Client: A lone tyrosine stands out among the charged and aliphatic residues at this site on a Bacillus subtilis phage protein. My binder is an antibody Fv, with its heavy chain (HC) and light chain (LC) each numbered sequentially.

Target: MKIIKELERGINRLKAKDPFDEAASNLIICIAAYCSEAKINLTTEDGKLNTDLLTRLIEDMPKVIHDLDDSSDAKQYFNHHFGQLALPLLESIKTMAMSVVRHFD

Starting design: VH: QVQLVQSGGEVKKPGASVKVSCKASGYPIQYQPMSWVRQAPGQGLEWMGWIHAEVREAKYAQKVQGRVSMTIDTHTSTANMELRSLRSDDTAVYYCAKANPGGGSGSPVSSLSVWGQGTTVTVSS VL: DVVMTQSPLSLPVTLGQPASISCRSSQSLLDSDGNTYLSWFQQRPGQSPRRLIYKVSNRDSGVPDRFSGSGSGTDFTLKISRVEAEDVGVYYCMQSVQDPLTFGGGTKVEIK

Folding the sequences together gives this model.
């Protein structure tokens, strides 16, 4: 979880602080938690953030999360932050999260 | 609604090869390992290996090491297991099983949550 | 390799009565991450295995609450509080603390 906290701090330094930006950051944190559980490396071999992987996972996350065991940290985190949201709002948050990730390209 | 649907049963002679396919639906196959488990007639379960497409890594049980290949085709959402140089003691039902992430330091697999229906492979002379 | 030992091998039970299945591992299934990697599966006659329990005590979705798992370290138990006719089959424990994944030998539950 240390890497997740550091990603959160880095993303927050790059963005204006409003509730929508915070929600997008929380989705990216959820993906990092999933990657930690799944043993998926978030960095490329040259040490940079793998933005293509993050973009793919943002798109796939609802299906990935639905299939996880209820004890999964990533699933619990996702349900806590996003489990009550209407689908159009979740799609807007996904779009913002993709934009944040592309800032690191 | 995760489903794993396997290819049909096969009868083979010793020395031949068999390829068992496993089509996944309801989840993206590339982000979680797929495991293969077999069960000889009247016997228990024996793990054969796992493959993780996104990590590009596979691990095989020692008993089948050198004779087995596991692949994932993400476009068709299909896992394949090929077992070569078949012997009579390879007669078994072969299962694909969706491995769960969140394993510890010794395995990427925490459990096997969804199983295919099984594929009977009979090896007889 | 981690050796998994189940007992009993055969468990005849009377409908409505409890059943208990033991699983013991040759080494602790507790990982340094704090999780214990022990699962239970049910295989009804002629069917593929179905997961019942993961990480010792977490019931899978759709598994009746008459099934419960417990234990720690090297000793684990699956309990069925009231056996029903549909509970006939073979039950397997599995460790996933390390590769190779290994299963217990199975416990056949049958109605007497």
């Amino acid at each position: 979880m240390k890497i997740i906290k550091e990603l959160e701090r880095g993303i927050n330094r790059l963005k204006a602080k409003d509730p929508f930006d915070e929600a997008a950051s929380n989705l990216i944190i959820c993906i990092a938690a999933y990657c930690s559980e799944a043993k998926i490396n978030l960095t490329t071999e040259d040490g940079k953030l793998n933005t293509d992987l993050l973009t793919r996972l943002i798109e796939d996350m609802p299906k990935v999360i639905h299939d996880l065991d209820d004890s999964s940290d990533a699933k619990q985190y996702f349900n806590h932050h996003f489990g009550q949201l209407a689908l159009p709002l979740l799609e807007s948050i996904k779009t913002m999260a993709m934009s944040v990730v592309r800032h690191f390209d | 609604q995760v489903q794993l649907v396997q290819s049909g049963g096969e009868v083979k002679k010793p020395g031949a090869s068999v390829k068992v396919s496993c089509k996944a639906s309801g989840y993206p196959i590339q982000y979680q390992p797929m495991s293969w488990v077999r069960q000889a007639p009247g016997q228990g379960l024996e793990w054969m290996g796992w493959i993780h497409a996104e990590v590009r890594e596979a691990k095989y049980a020692q008993k089948v090491q050198g004779r087995v290949s596991m692949t994932i085709d993400t476009h068709t959402s299909t896992a394949n297991m090929e077992l070569r140089s078949l012997r009579s003691d390879d007669t078994a039902v072969y299962y694909c099983a969706k491995a769960n992430p969140g394993g510890g330091s010794g395995s990427p697999v925490s459990s096997l949550s969804v199983w295919g229906q099984g594929t009977t492979v009979t090896v007889s002379s | 390799d981690v050796v998994m030992t189940q007992s009993p091998l055969s468990l005849p039970v009377t409908l409505g009565q409890p059943a208990s299945i033991s699983c013991r591992s040759s080494q602790s299934l507790l990982d340094s991450d704090g999780n214990t990697y022990l699962s239970w599966f049910q295989q009804r006659p002629g069917q593929s295995p179905r997961r019942l329990i993961y990480k010792v005590s977490n019931r899978d979705s759709g598994v009746p609450d008459r099934f419960s798992g417990s234990g720690s370290g090297t000793d684990f138990t699956l309990k069925i509080s009231r056996v029903e006719a549909e509970d006939v089959g073979v039950y397997y424990c599995m460790q996933s603390v390390q590769d190779p994944l290994t299963f217990g030998g199975g416990t056949k539950v049958e109605i007497k």

Consultant: That tyrosine is target Y34, in a site built from helices and loops. All structures and binding effects here are computed, and none has been tested experimentally.

Client: HC P101S: good idea or bad idea for binding?

Consultant: Neither, really. Predicted binding holds steady, so the starting design remains the parent. In CDR-H3, proline rests against target A38 and L68, while serine only grazes E37 and L68. A new hydrogen bond from HC N100 to target D69 may offset the lost packing.

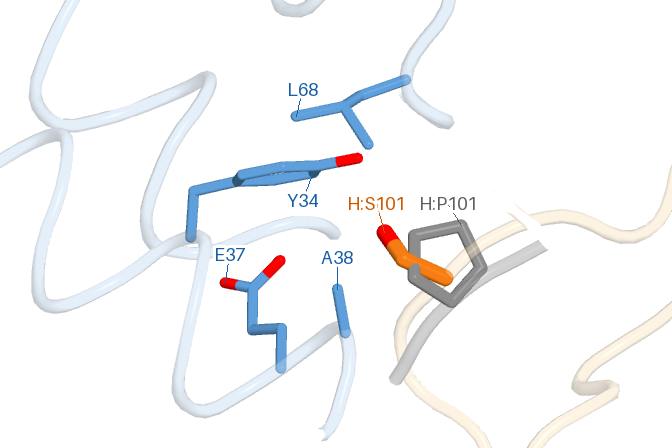
HC P101S near target E37, A38 and L68, with the old side chain gray, the new one orange and target residues blue. These views use one predicted model apiece and draw its polar contacts as dashes; only those that persist from model to model count as bonds in the text.

Client: What is the expected effect of LC Y54K?

Consultant: It is expected to diminish binding. This framework tyrosine lies against target D69 and hydrogen-bonds to the D70 backbone. Lysine keeps the D69 contact but loses the hydrogen bond, and forms no salt bridge despite the acidic surroundings.

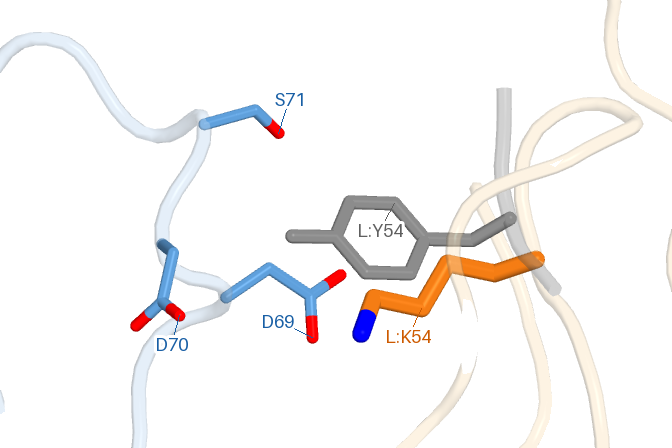
LC Y54K beside target D69, D70 and S71.

Client: Does HC P28H lose or gain affinity relative to the parent?

Consultant: It loses predicted affinity. The CDR-H1 proline packs against target D60, K63 and V64. Histidine keeps only K63 of these and adds hydrogen bonds to D67, while HC Y31 loses its packing with target Y34 and I40. The polar gains apparently fail to repay the lost packing.

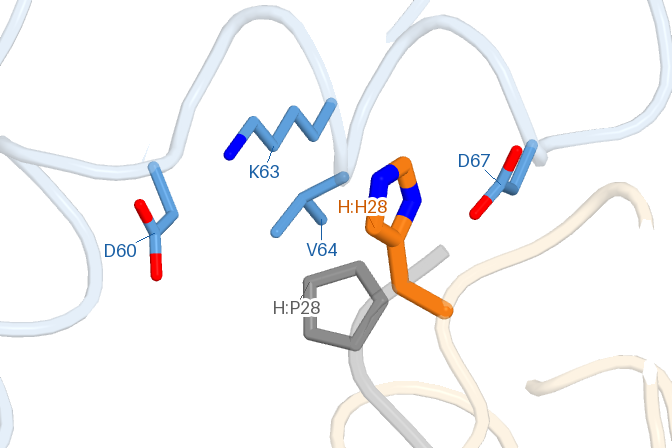
HC P28H with target D60, K63, V64 and D67.

Client: Should HC P108A be considered a gain-of-binding variant?

Consultant: No, it loses binding in the model. This CDR-H3 proline only brushes target K39, and alanine makes no lasting contact. Hydrogen bonds to target K39 and S71 appear elsewhere, but HC Y31 and E54 both leave target I40. Proline's rigidity may help position the loops.

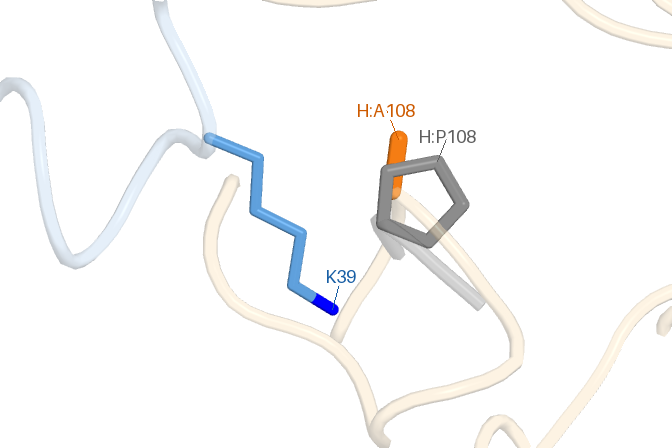
HC P108A near target K39.

Client: Is HC Q32R a good or bad idea?

Consultant: A good idea: predicted affinity rises, and this variant becomes the parent. The CDR-H1 glutamine hardly reaches the target. Arginine forms a salt bridge with target D67, hydrogen-bonds to Y34 and the V64 backbone, and packs against L68. Its length and charged tip seem well matched to this spot, although HC P28 loses contact with target D60 and V64.

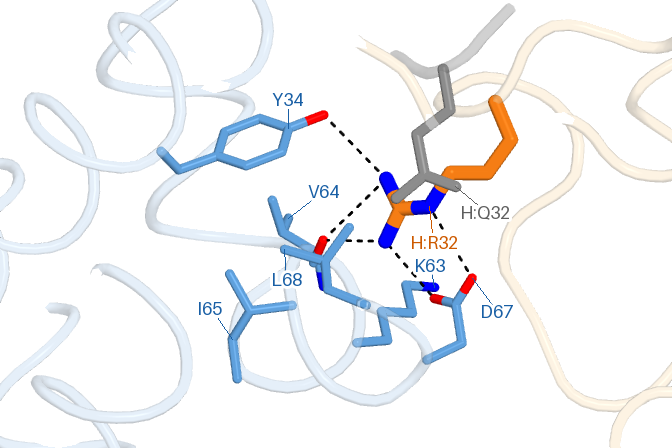
HC Q32R among target Y34, V64, D67 and L68.

Client: What should I expect from LC D31E?

Consultant: Essentially no effect on predicted binding, so the parent stays. The CDR-L1 aspartate forms a salt bridge with target K39, whereas the longer glutamate finds no stable partner. That bridge probably contributes little.

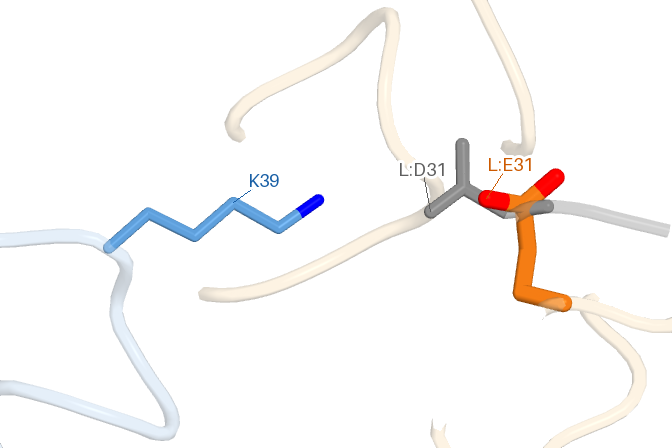
LC D31E near target K39.

Client: Does HC E54N gain or lose affinity?

Consultant: It is predicted to lose affinity. In CDR-H2, glutamate pairs with target R56. The shorter, neutral asparagine gives up that salt bridge and only skims target I40 and L53, so this charge pair appears to matter.

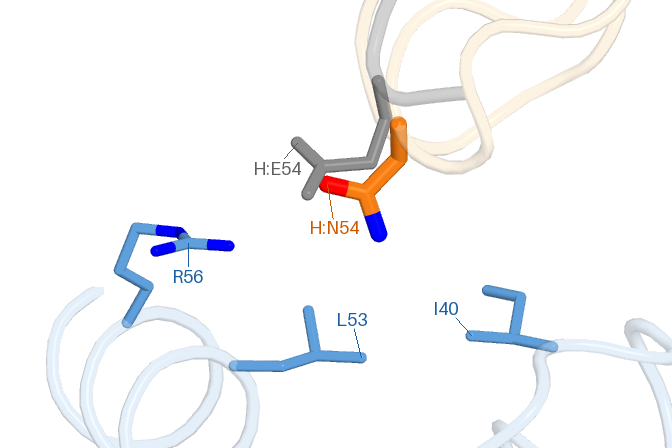
HC E54N with target I40, L53 and R56.

Client: Would HC N100R count as a gain of binding?

Consultant: No, modelled binding falls sharply. The CDR-H3 asparagine hydrogen-bonds to target D69. Arginine packs against D69, forms a salt bridge with it and hydrogen-bonds to S71. Those contacts look attractive and do not explain the loss.

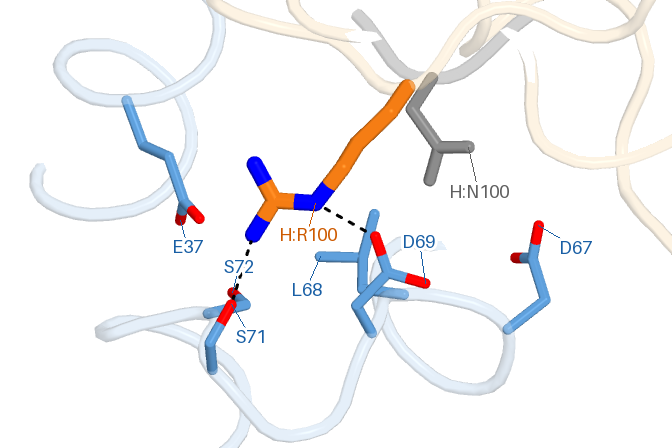
HC N100R beside target D69 and S71.

Client: Good idea or bad idea: HC H52F?

Consultant: Good idea. Predicted affinity rises, and the new parent carries HC Q32R+H52F. In the previous parent, this CDR-H2 histidine has no persistent target contact. Phenylalanine settles against target I40, plausibly because a nonpolar ring suits that aliphatic side chain. HC E54 also gains packing with I40, and HC Y31 a hydrogen bond to target R56.

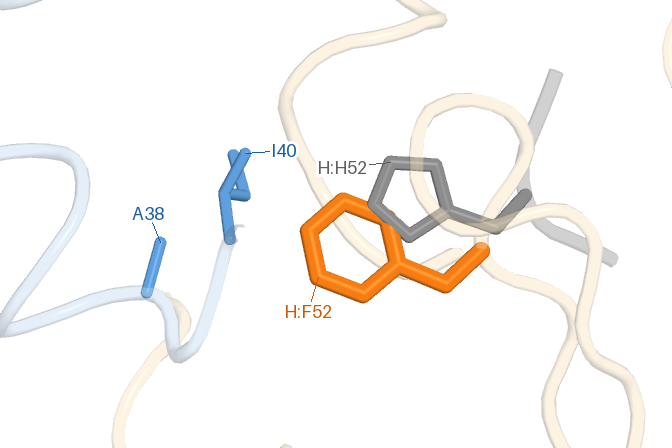
HC H52F next to target A38 and I40.

Client: What effect is expected from HC G103L?

Consultant: Weaker binding is expected. The backbone of this CDR-H3 glycine hydrogen-bonds to target K39. Leucine loses that bond and lies against target S36 and E37 instead. Glycine may allow a backbone shape that leucine cannot easily adopt.

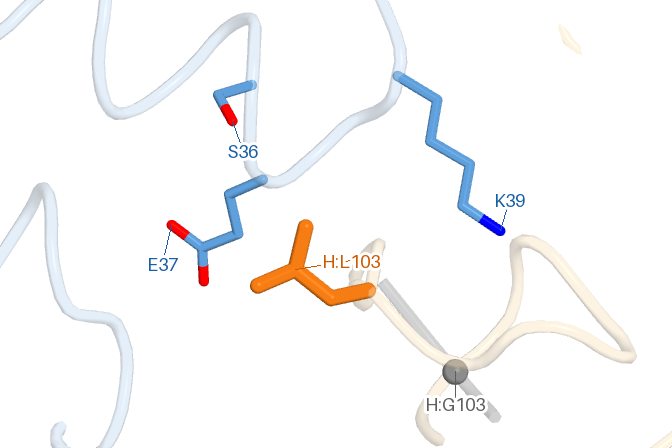
HC G103L with target S36, E37 and K39, the old binder overlaid on the new pose.

Client: Does affinity go up or down with HC Y31R?

Consultant: Predicted affinity goes far down. The CDR-H1 tyrosine packs against target L57, D60 and V64 and hydrogen-bonds to R56 and D60, while its backbone bonds to Y34. Arginine offers only a salt bridge to D60, and the pairing of HC E54 with target R56 also disappears. One charge pair seems a poor substitute for a ring that covers nonpolar surface and carries a hydroxyl.

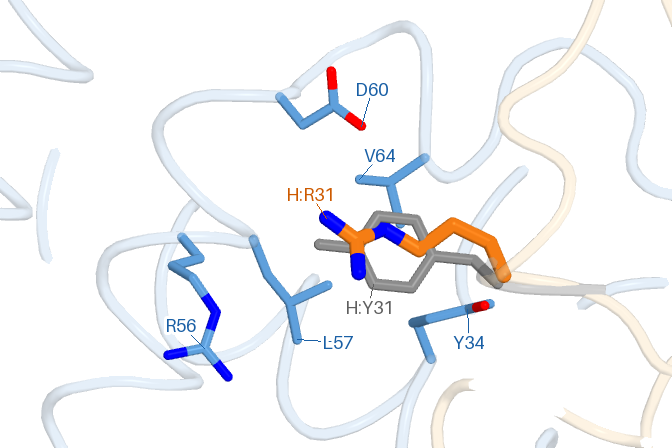
HC Y31R among target Y34, R56, L57, D60 and V64.

Client: Is HC R32L a gain-of-binding variant?

Consultant: No, it shows a large predicted loss. Arginine's salt bridge to target D67 and its hydrogen bonds to Y34 and V64 vanish, and leucine makes only glancing contact with Y34, D67 and L68. Like the original glutamine, it presumably lacks the reach and charge this position needs.

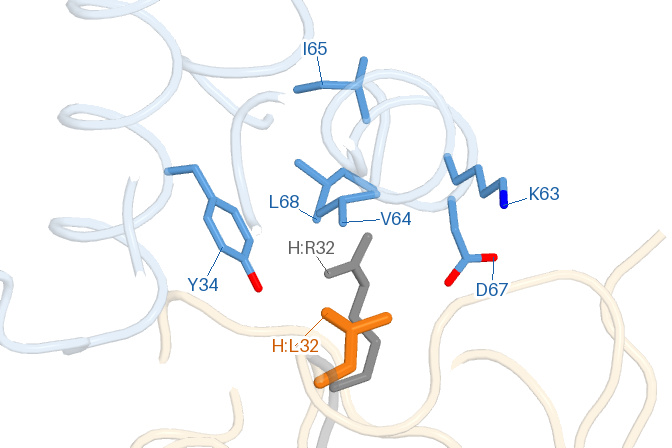
HC R32L with target Y34, V64, D67 and L68.

Client: Is HC F52L good or bad for binding?

Consultant: Bad; computed binding drops. Leucine fails to keep phenylalanine's contact with target I40, and HC Y31 loses its hydrogen bonds to target Y34 and R56, though new contacts form at K39. Taken with the histidine result, this suggests the position needs both a ring's breadth and a nonpolar surface.

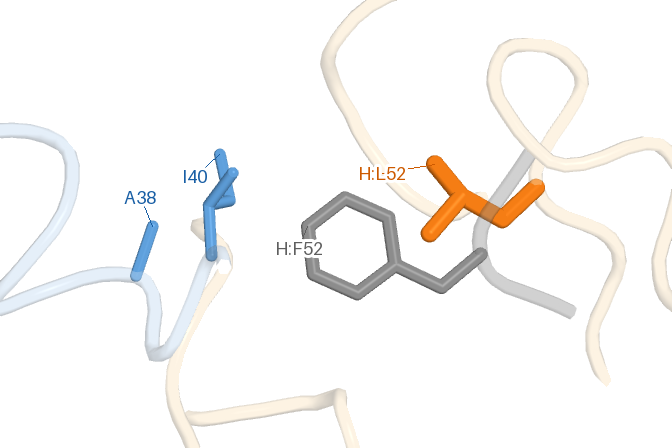
HC F52L near target A38 and I40.

Client: What is the expectation for HC S107N?

Consultant: It is expected to reduce binding. The CDR-H3 serine hydrogen-bonds to target K39 through its backbone, while asparagine has no consistent contact. The HC G104 backbone also lets go of K39, so the larger side chain may reshape the loop.

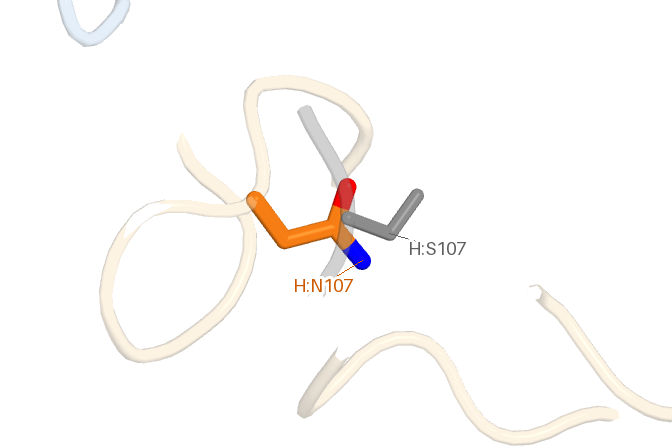
HC S107N, with no target residue close enough to be drawn.

Client: Does HC P28L lose or gain affinity?

Consultant: It gains predicted affinity and becomes the parent. Proline now touches only target K63, whereas leucine packs against both K63 and D60. HC K98 also gains a hydrogen bond to the target D67 backbone. Leucine likely fits the helix surface better than proline or the more polar histidine, though histidine was assessed in the starting design.

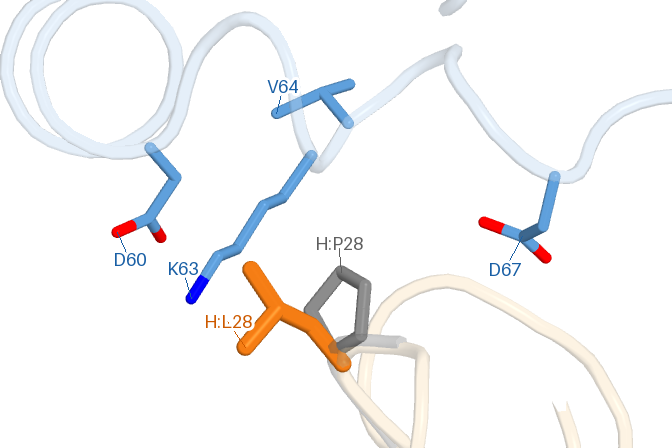
HC P28L with target D60, K63, V64 and D67.

Client: Should I regard LC Y54I as a gain of binding?

Consultant: No, it is predicted to lose binding. Isoleucine still touches target D69 but has no hydroxyl to bond with the D70 backbone, and LC K55 loses its hydrogen bond to target S71. Lysine misses the same D70 bond, which suggests that tyrosine's hydroxyl matters.

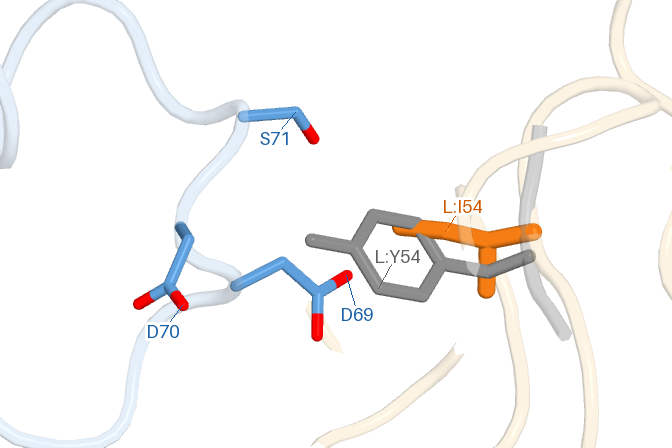
LC Y54I beside target D69, D70 and S71.

Client: Which design comes out best overall?

Consultant: HC P28L+Q32R+H52F, with the LC unchanged. It is predicted to bind far better than the starting design, and its interface is modelled with confidence.

Final design: VH: QVQLVQSGGEVKKPGASVKVSCKASGYLIQYRPMSWVRQAPGQGLEWMGWIFAEVREAKYAQKVQGRVSMTIDTHTSTANMELRSLRSDDTAVYYCAKANPGGGSGSPVSSLSVWGQGTTVTVSS VL: DVVMTQSPLSLPVTLGQPASISCRSSQSLLDSDGNTYLSWFQQRPGQSPRRLIYKVSNRDSGVPDRFSGSGSGTDFTLKISRVEAEDVGVYYCMQSVQDPLTFGGGTKVEIK

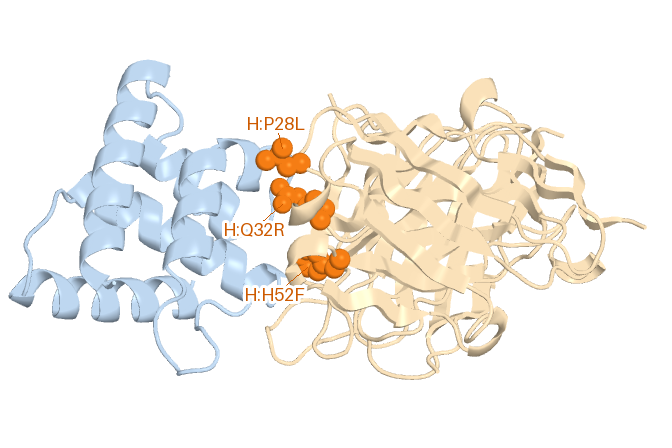
The final complex, with the target pale blue, the binder pale orange and the mutated side chains as orange spheres.

Client: So what does this target want from a binder?

Consultant: The predictions favor a CDR-H1 anchor: tyrosine at HC 31 against target L57, D60 and V64, arginine at HC 32 reaching D67, and leucine at HC 28 against D60 and K63. In CDR-H2, they favor phenylalanine at HC 52 on target I40 and glutamate at HC 54 opposite R56. Along the target's acidic loop, they prefer asparagine at HC 100 for D69 and tyrosine at LC 54 for the D70 backbone. HC 101 tolerates serine, and LC 31 glutamate.

They argue against enlarging HC G103 or S107, whose backbone bonds to target K39 are lost on mutation, and against removing HC P108. They also discourage adding positive charge simply because an aspartate is nearby: it helps at HC 32 but lowers predicted binding at HC 31, HC 100 and LC 54.